# Designing a minibinder for UPF0102 protein BSR29_06145

The target is UPF0102 protein BSR29_06145 from Boudabousia liubingyangii.

Target sequence: MKNQRVPKHNQKVGALGEELAARVLTKSDWKVVDRNWNCKYGEIDLIAERSGALAFVEVKTRLSTGSGSGAGQVNARKIRNLKRAISTYLEQEKPNDFYRLQMLVCEVHFCRNNPIPQVSIYRIEGF

Starting binder: MTKEERKEYREIIIEIYGLTEDEFKKLLAYLKEKAKSYKDPDGFSFTNKELFKEFVEILEEEQ

Co-folded model of the target and the binder:
Amino acid sequence: MKNQRVPKHNQKVGALGEELAARVLTKSDWKVVDRNWNCKYGEIDLIAERSGALAFVEVKTRLSTGSGSGAGQVNARKIRNLKRAISTYLEQEKPNDFYRLQMLVCEVHFCRNNPIPQVSIYRIEGF
Amino acid sequence: MTKEERKEYREIIIEIYGLTEDEFKKLLAYLKEKAKSYKDPDGFSFTNKELFKEFVEILEEEQ
């Protein structure tokens, strides 16, 4: 058992990334309507709406030494679990009926060699 | 965002970049200057300027 793991540190870094992602979404005309929504199938990091669209956002926060872009991909298992959580959200919260549903990934990258965080947002196709 | 959350975010940034208090203040001043001077040549709704502003707002104490 290792007491020197950084689970609380990673949670705080993740929370910072989520705050930045939420502010970036707001500046892109999204209204963040829920955060850290949980169900038995998993967690949805951010839920935001914009003119007829409802987006479910996975926030990936990464720390690195700047040796590369890292992966940016969300694997199929993660996508499947997120879809189950989204279905649960829709059934329980029953948002307005005519939203376009989108799944977004917001990558937040803190690079030790660059004091400016890098943020990118992309849509998962086939959602 | 609470005062406590802001303090935690400041501590995280200081730890990530190995900063002294003076270096953290310089980082904030740098980000503020980048936010003022950056222009998006294409006029897209989201820019690095907006990112700099939001990042500073997360970290900066209110006066």

All structures and binding changes here are computational predictions, unconfirmed by measurement.

## Step 1

Problem: What does I12T/I13V/L51A, in the binder's first and third helices, do?

Solution: The design ranks far higher, and all three mutations are kept. Thr12 retains the target's Lys12 and Val13 and adds Leu16. Val13 of the binder loses target Phe110 and only grazes Leu16, while Ala51 keeps target Val119 but leaves Leu20. Smaller side chains may let the helices settle closer, since binder Leu31 and Lys34 now reach target Pro115 and Ile116, respectively.

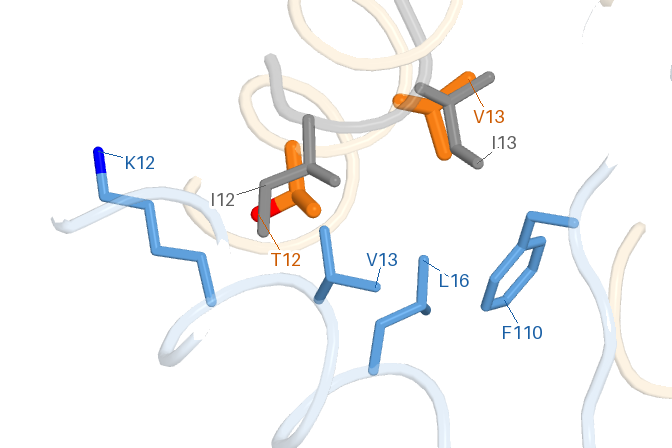
I12T and I13V near target Lys12, Val13, Leu16 and Phe110, with old side chains gray, new ones orange and target residues blue. Here and below, any dashes link polar atoms that lie close in one sampled model; some don't hold up in repeat predictions, and the text doesn't count them.

## Step 2

Problem: How does T12I/N48D/E50K compare with the best design so far?

Solution: It ranks far lower. Restoring Ile12 loses target Leu16, while Asp48 preserves a hydrogen bond to the target's Val119 backbone. Lys50 gains hydrogen bonds to target Lys27 and Ser28, but binder Glu54 loses its salt bridge to Lys27. No single cause is isolated.

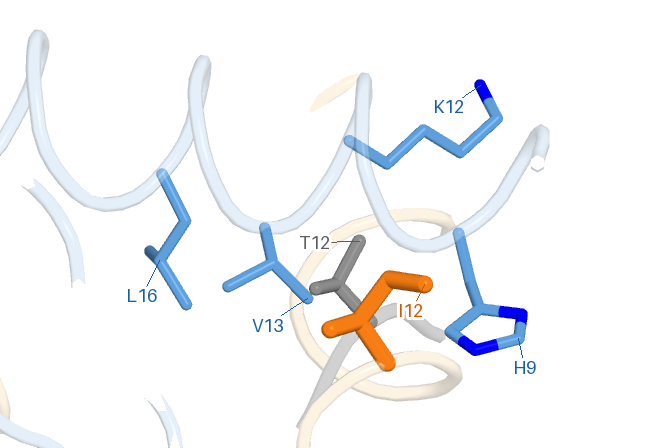
T12I beside target His9, Lys12, Val13 and Leu16.

## Step 3

Problem: What follows from V13E/L31F/K34E, in the first two helices?

Solution: The ranking falls sharply, and no reliable binding arrangement emerges. Binder Leu31 and Lys34 previously rested against target Pro115 and Ile116, and Val13 lay near Leu16. Acidic groups or a bulky ring may fit these nonpolar surfaces poorly.

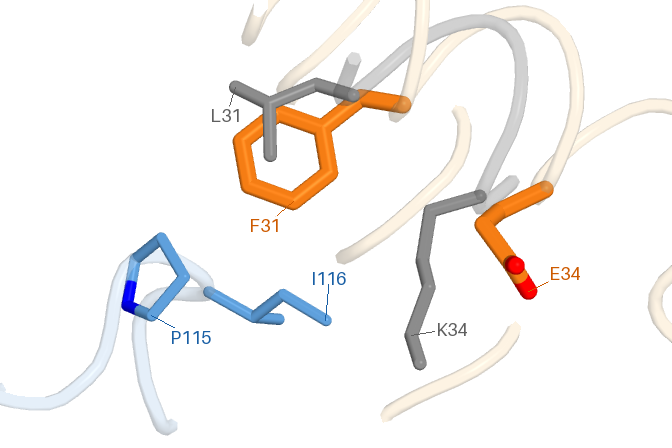
L31F and K34E with target Pro115 and Ile116.

## Step 4

Problem: Where does E15R/F52Y/E54L rank?

Solution: Far lower, with its placement on the target uncertain. Binder Glu15 had paired with target Lys12, and Glu54 with Arg23 and Lys27, so losing both negative charges plausibly hurts. Tyr52 also adds a hydroxyl to a ring that lay against target Ile116.

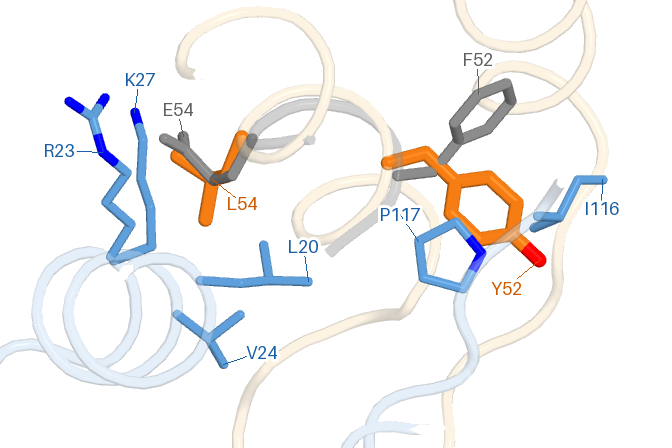
E54L and F52Y with target Arg23, Lys27 and Ile116.

## Step 5

Problem: What happens with Y17K/L27Q, in the first and second helices?

Solution: The modelled interaction gets much weaker. Binder Tyr17 and Leu27 both covered target Pro115. Lys17 leaves it, keeping target Arg112 and hydrogen bonding to the Cys111 and Asn114 backbone, while Gln27 hardly reaches it. The new bonds apparently cannot replace that nonpolar contact.

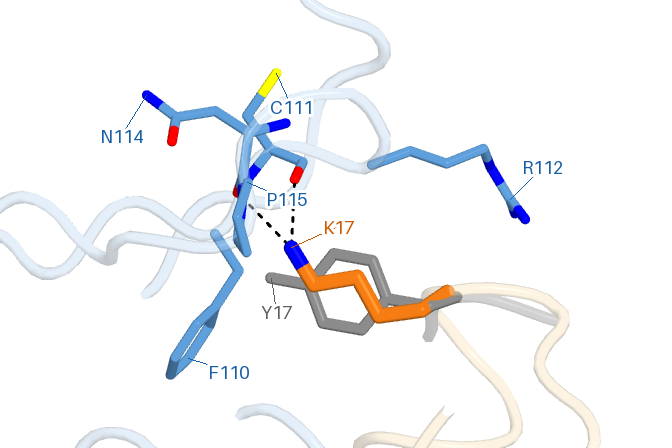
Y17K beside target Cys111, Arg112, Asn114 and Pro115.

## Step 6

Problem: How does the binder respond to I16W/N48L/E50Q?

Solution: It ranks much lower. Trp16 gives up target Val13 and Phe110, keeps Leu63 and extends to Ser64 and Arg112, suggesting it is too large for isoleucine's niche. Leu48 touches target Val119 but loses the hydrogen bond. Gln50 stays against target Lys27, whose salt bridge with binder Glu54 disappears.

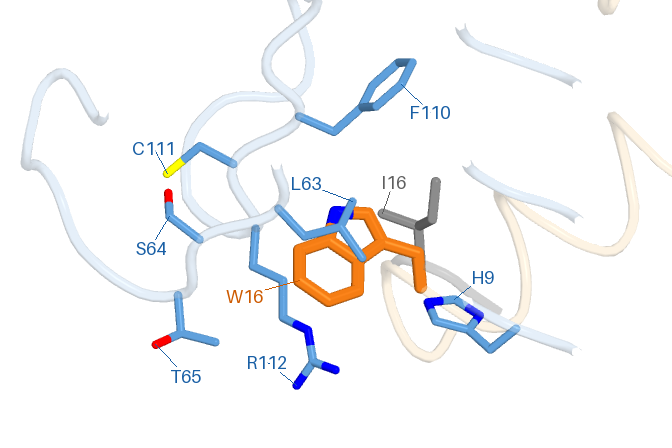
I16W among target Leu63, Ser64, Phe110 and Arg112.

## Step 7

Problem: What is the effect of Y9S/G18S/N48P?

Solution: A much weaker interaction is predicted. Binder Tyr9 lay across target Leu16 and Glu19, whereas the short Ser9 only brushes Leu16. Pro48 cannot donate the hydrogen bond to target Val119, and loop residue Ser18 loses a faint contact with target Arg112. These losses may add up.

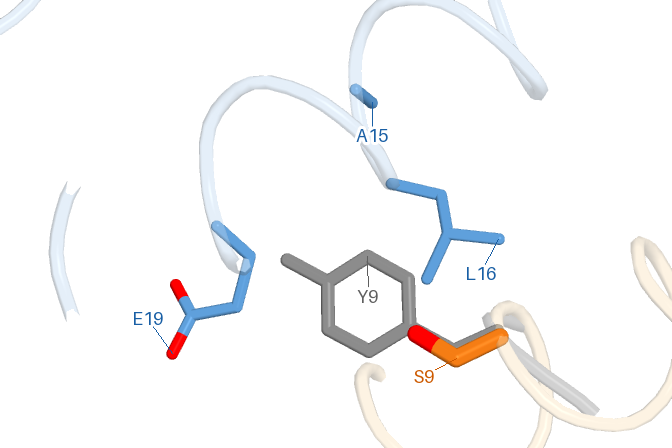
Y9S near target Ala15, Leu16 and Glu19.

## Step 8

Problem: How does L31I/A51L/E54M, in the second and third helices, fare?

Solution: It drops far below the best design so far and yields no dependable complex. Met54 cannot form salt bridges with target Arg23 and Lys27, Leu51 restores bulk beside target Val119, and Ile31 changes the shape facing target Pro115. Any could contribute.

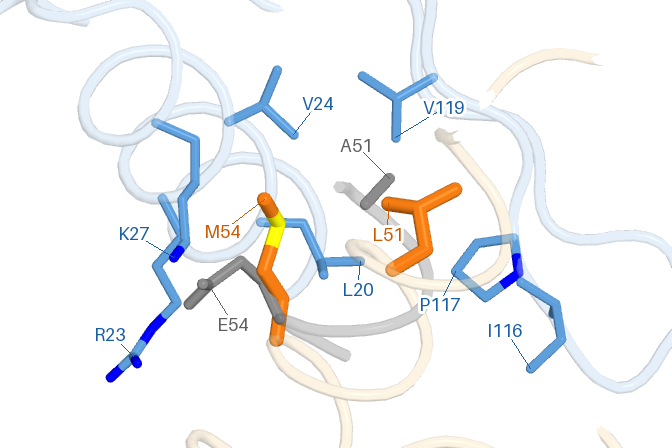
E54M and A51L with target Leu20, Arg23, Lys27 and Val119.

## Step 9

Problem: What does A51K/I58S do in the third helix?

Solution: The design ranks far lower, and its binding position is unresolved. A long, charged lysine probably suits the space beside target Val119 poorly. Serine also lacks the nonpolar bulk that binder Ile58 laid against target Glu19, Leu20 and Arg23.

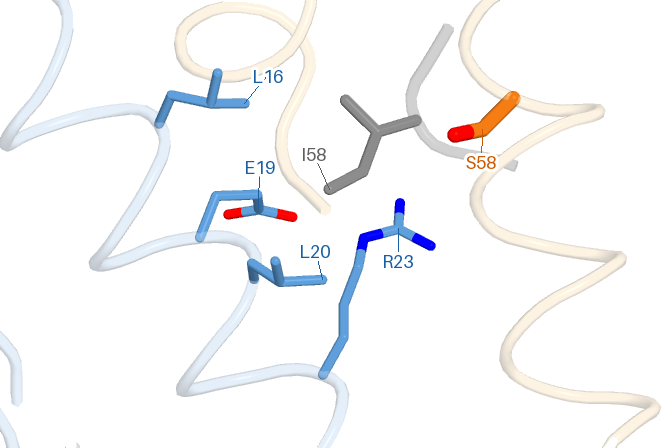
I58S, laid onto the earlier design's pose, near target Leu16, Glu19, Leu20 and Arg23.

## Step 10

Problem: What comes of L27R/F52L, in the second and third helices?

Solution: The modelled interaction gets stronger, and both mutations carry forward. Arg27 still touches target Pro115, perhaps through a carbon chain longer than glutamine's, and Leu52 still meets target Ile116. The unchanged partners do not explain the gain.

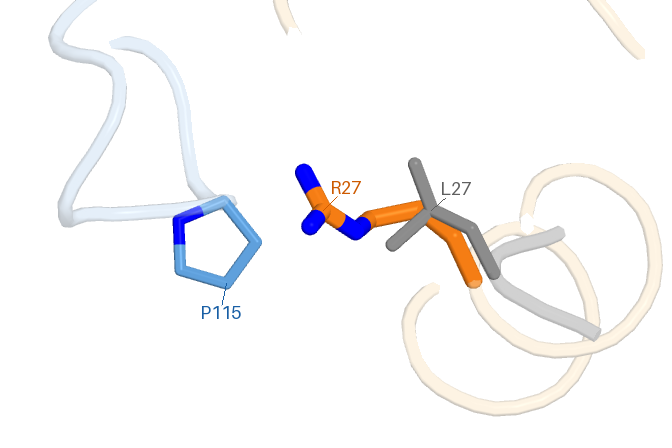
L27R beside target Pro115.

## Step 11

Problem: How does Y9P/Y17F affect the first helix's interface?

Solution: The design ranks far lower. Pro9 loses target Ala15 and Glu19, scarcely meets Leu16 and may distort the helix. Phe17 keeps target Arg112 but loses Pro115. Salt bridges gained elsewhere, with target Lys12 and Arg23, do not compensate.

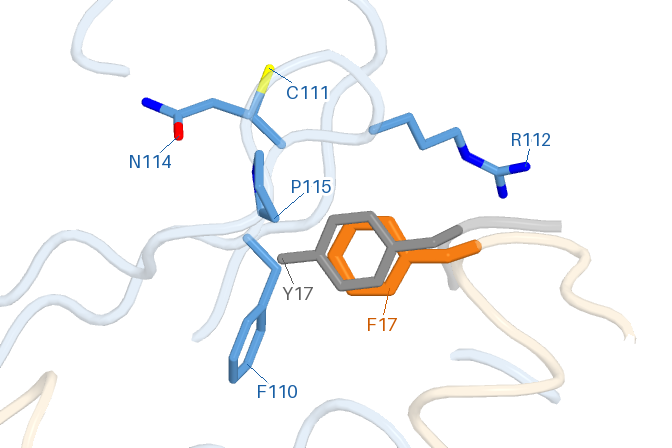
Y17F near target Arg112 and Pro115.

## Step 12

Problem: What about Y9H/T47I, in the first and third helices?

Solution: This ranks higher and becomes the best design so far. Binder His9 keeps a ring against target Ala15 and Leu16, while binder Met1 takes over the contact with Glu19. Ile47 meets target Val119 as threonine did, and its greater hydrophobicity may help, though neither mutation is tested alone.

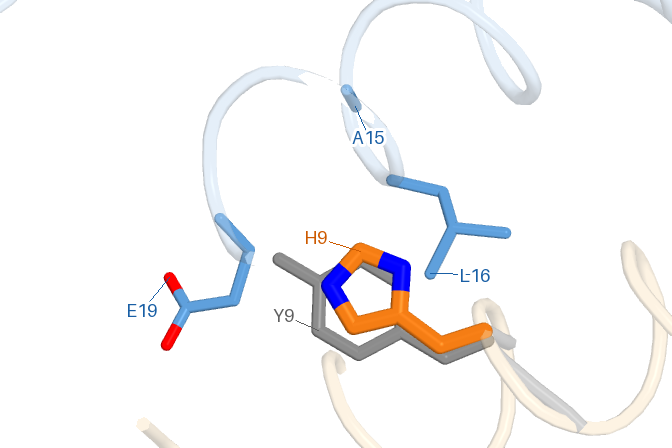
Y9H beside target Ala15, Leu16 and Glu19.

## Step 13

Problem: What do the loop mutations G43K/E62N do?

Solution: The ranking is about the same, so neither is adopted. Neither position makes lasting contact with the target, before or after.

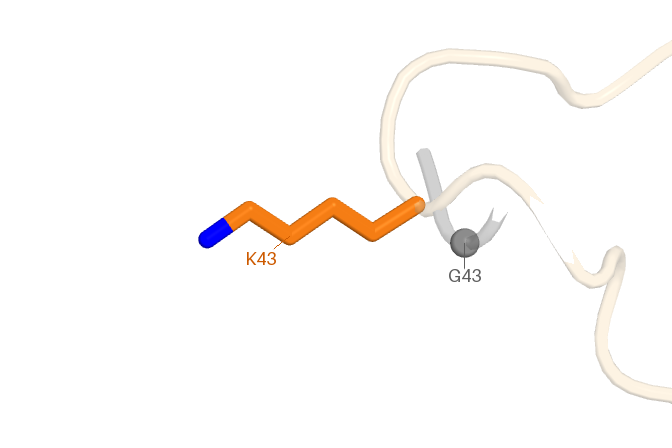
G43K, with no target residue close enough to draw.

## Step 14

Problem: How does H9M/T12W/Y17D, all in the first helix, compare?

Solution: The predicted interaction gets far weaker. Met9 keeps target Ala15 and Leu16. Trp12 spreads onto target Leu16, Leu63 and Phe110, possibly displacing binder Ile16, which loses Val13 and Phe110. Asp17 trades target Arg112 and Pro115 for a hydrogen bond to the Asn113 backbone.

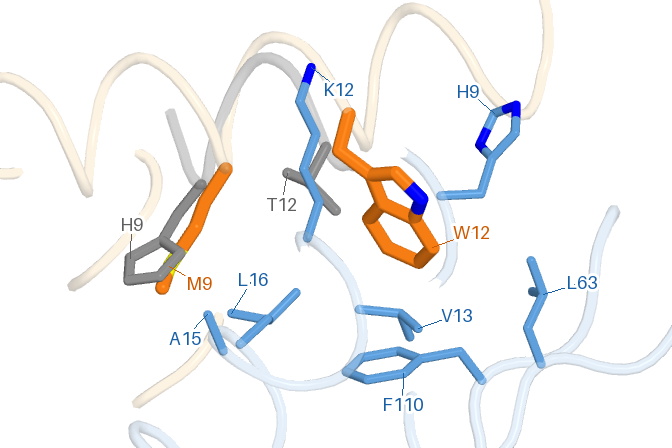
T12W and H9M among target Val13, Ala15, Leu16, Leu63 and Phe110.

## Step 15

Problem: What results from E8D/Y38F/F55L?

Solution: The design ranks lower. In the third helix, Leu55 keeps target Pro117 but loses Leu16 and Phe110, which the larger ring reached. The shorter Asp8 hardly meets target Lys12, and loop residue Phe38 leaves target Ile116. Reduced reach may be the shared cost.

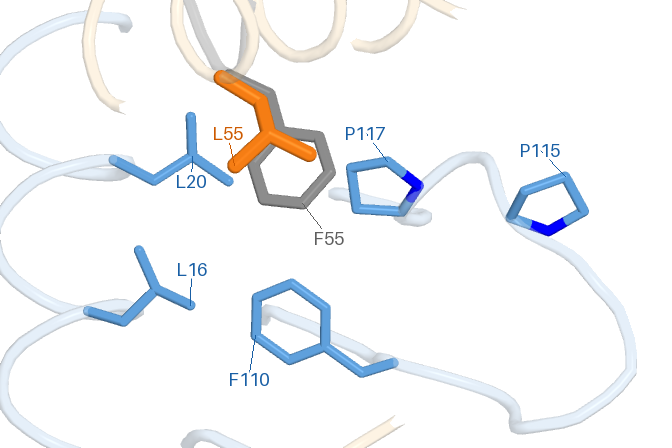
F55L near target Leu16, Phe110 and Pro117.

## Step 16

Problem: Where does E21K/E50I/E61P land?

Solution: It ranks about level and is not kept. Ile50 settles against target Val24 and Lys27, where glutamate only grazed Lys27, perhaps offsetting the loss of binder Glu54's salt bridge to that lysine. Binder positions 21 and 61 have no stable target contact.

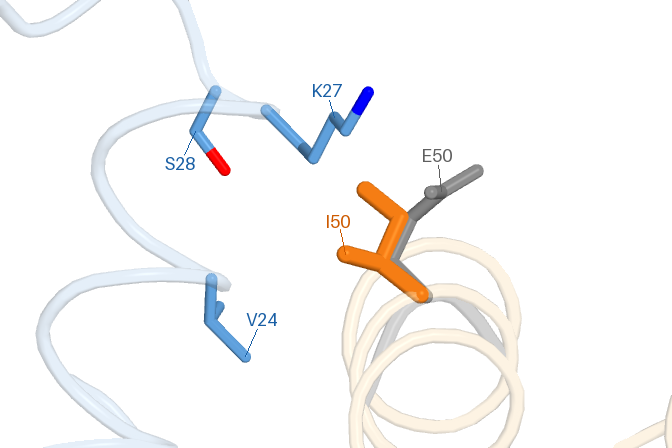
E50I beside target Val24, Lys27 and Ser28.

## Step 17

Problem: What does E21K/K49R do in the second and third helices?

Solution: The ranking is essentially unchanged, and neither mutation is retained. Neither position engages the target steadily, and binder Tyr38 loses target Ile116 without evident cost.

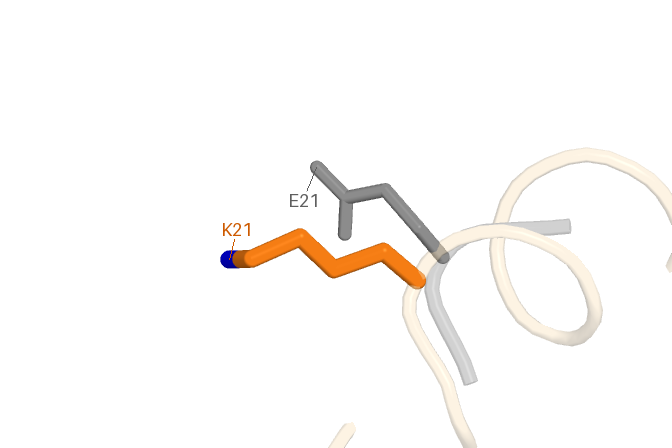
E21K, with no target residue near enough to show.

## The final design

The best design overall comes from step 12 and carries Y9H/I12T/I13V/L27R/T47I/L51A/F52L. It ranks far higher than the start, and its interface is predicted with confidence.

Final binder: MTKEERKEHRETVIEIYGLTEDEFKKRLAYLKEKAKSYKDPDGFSFINKEALKEFVEILEEEQ

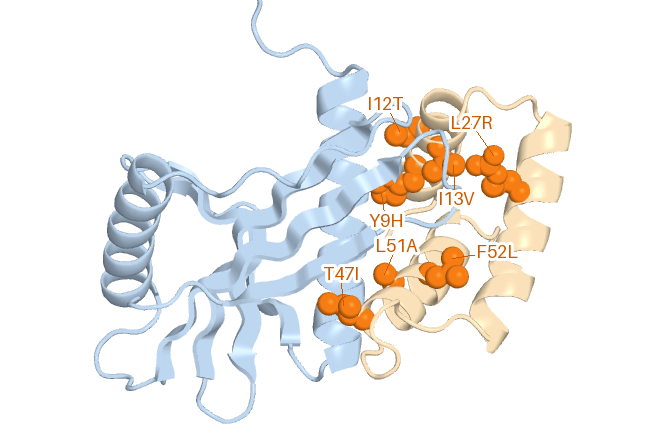
The final complex, with the target pale blue, the binder pale orange and side chains that differ from the start as orange spheres.

## What this target wants

Because mutations come in groups, individual preferences are inferences. The predictions favor nonpolar side chains of fitting size: binder Ile16 against target Val13, Leu63 and Phe110, binder Phe55 against Leu16, Phe110 and Pro117, and binder Ile58 against Leu20. Compact residues suit binder positions 12, 13 and 51, and histidine suits position 9.

Target Pro115 is covered by binder Tyr17, Arg27 and Leu31, and target Ile116 by Lys34 and Leu52. Target Val119 is met by binder Ile47 and Ala51, and its backbone by a hydrogen bond from Asn48. Binder glutamates 15, 54 and 57 complement the target's positive Lys12, Arg23 and Lys27.

The predictions argue against tryptophan at binder positions 12 or 16, serine or proline at 9, larger residues at 51, and replacing Tyr17 or Glu54. Extra hydrogen bonds do not appear to make up for lost nonpolar contact, and the mutations tried away from the interface offer little.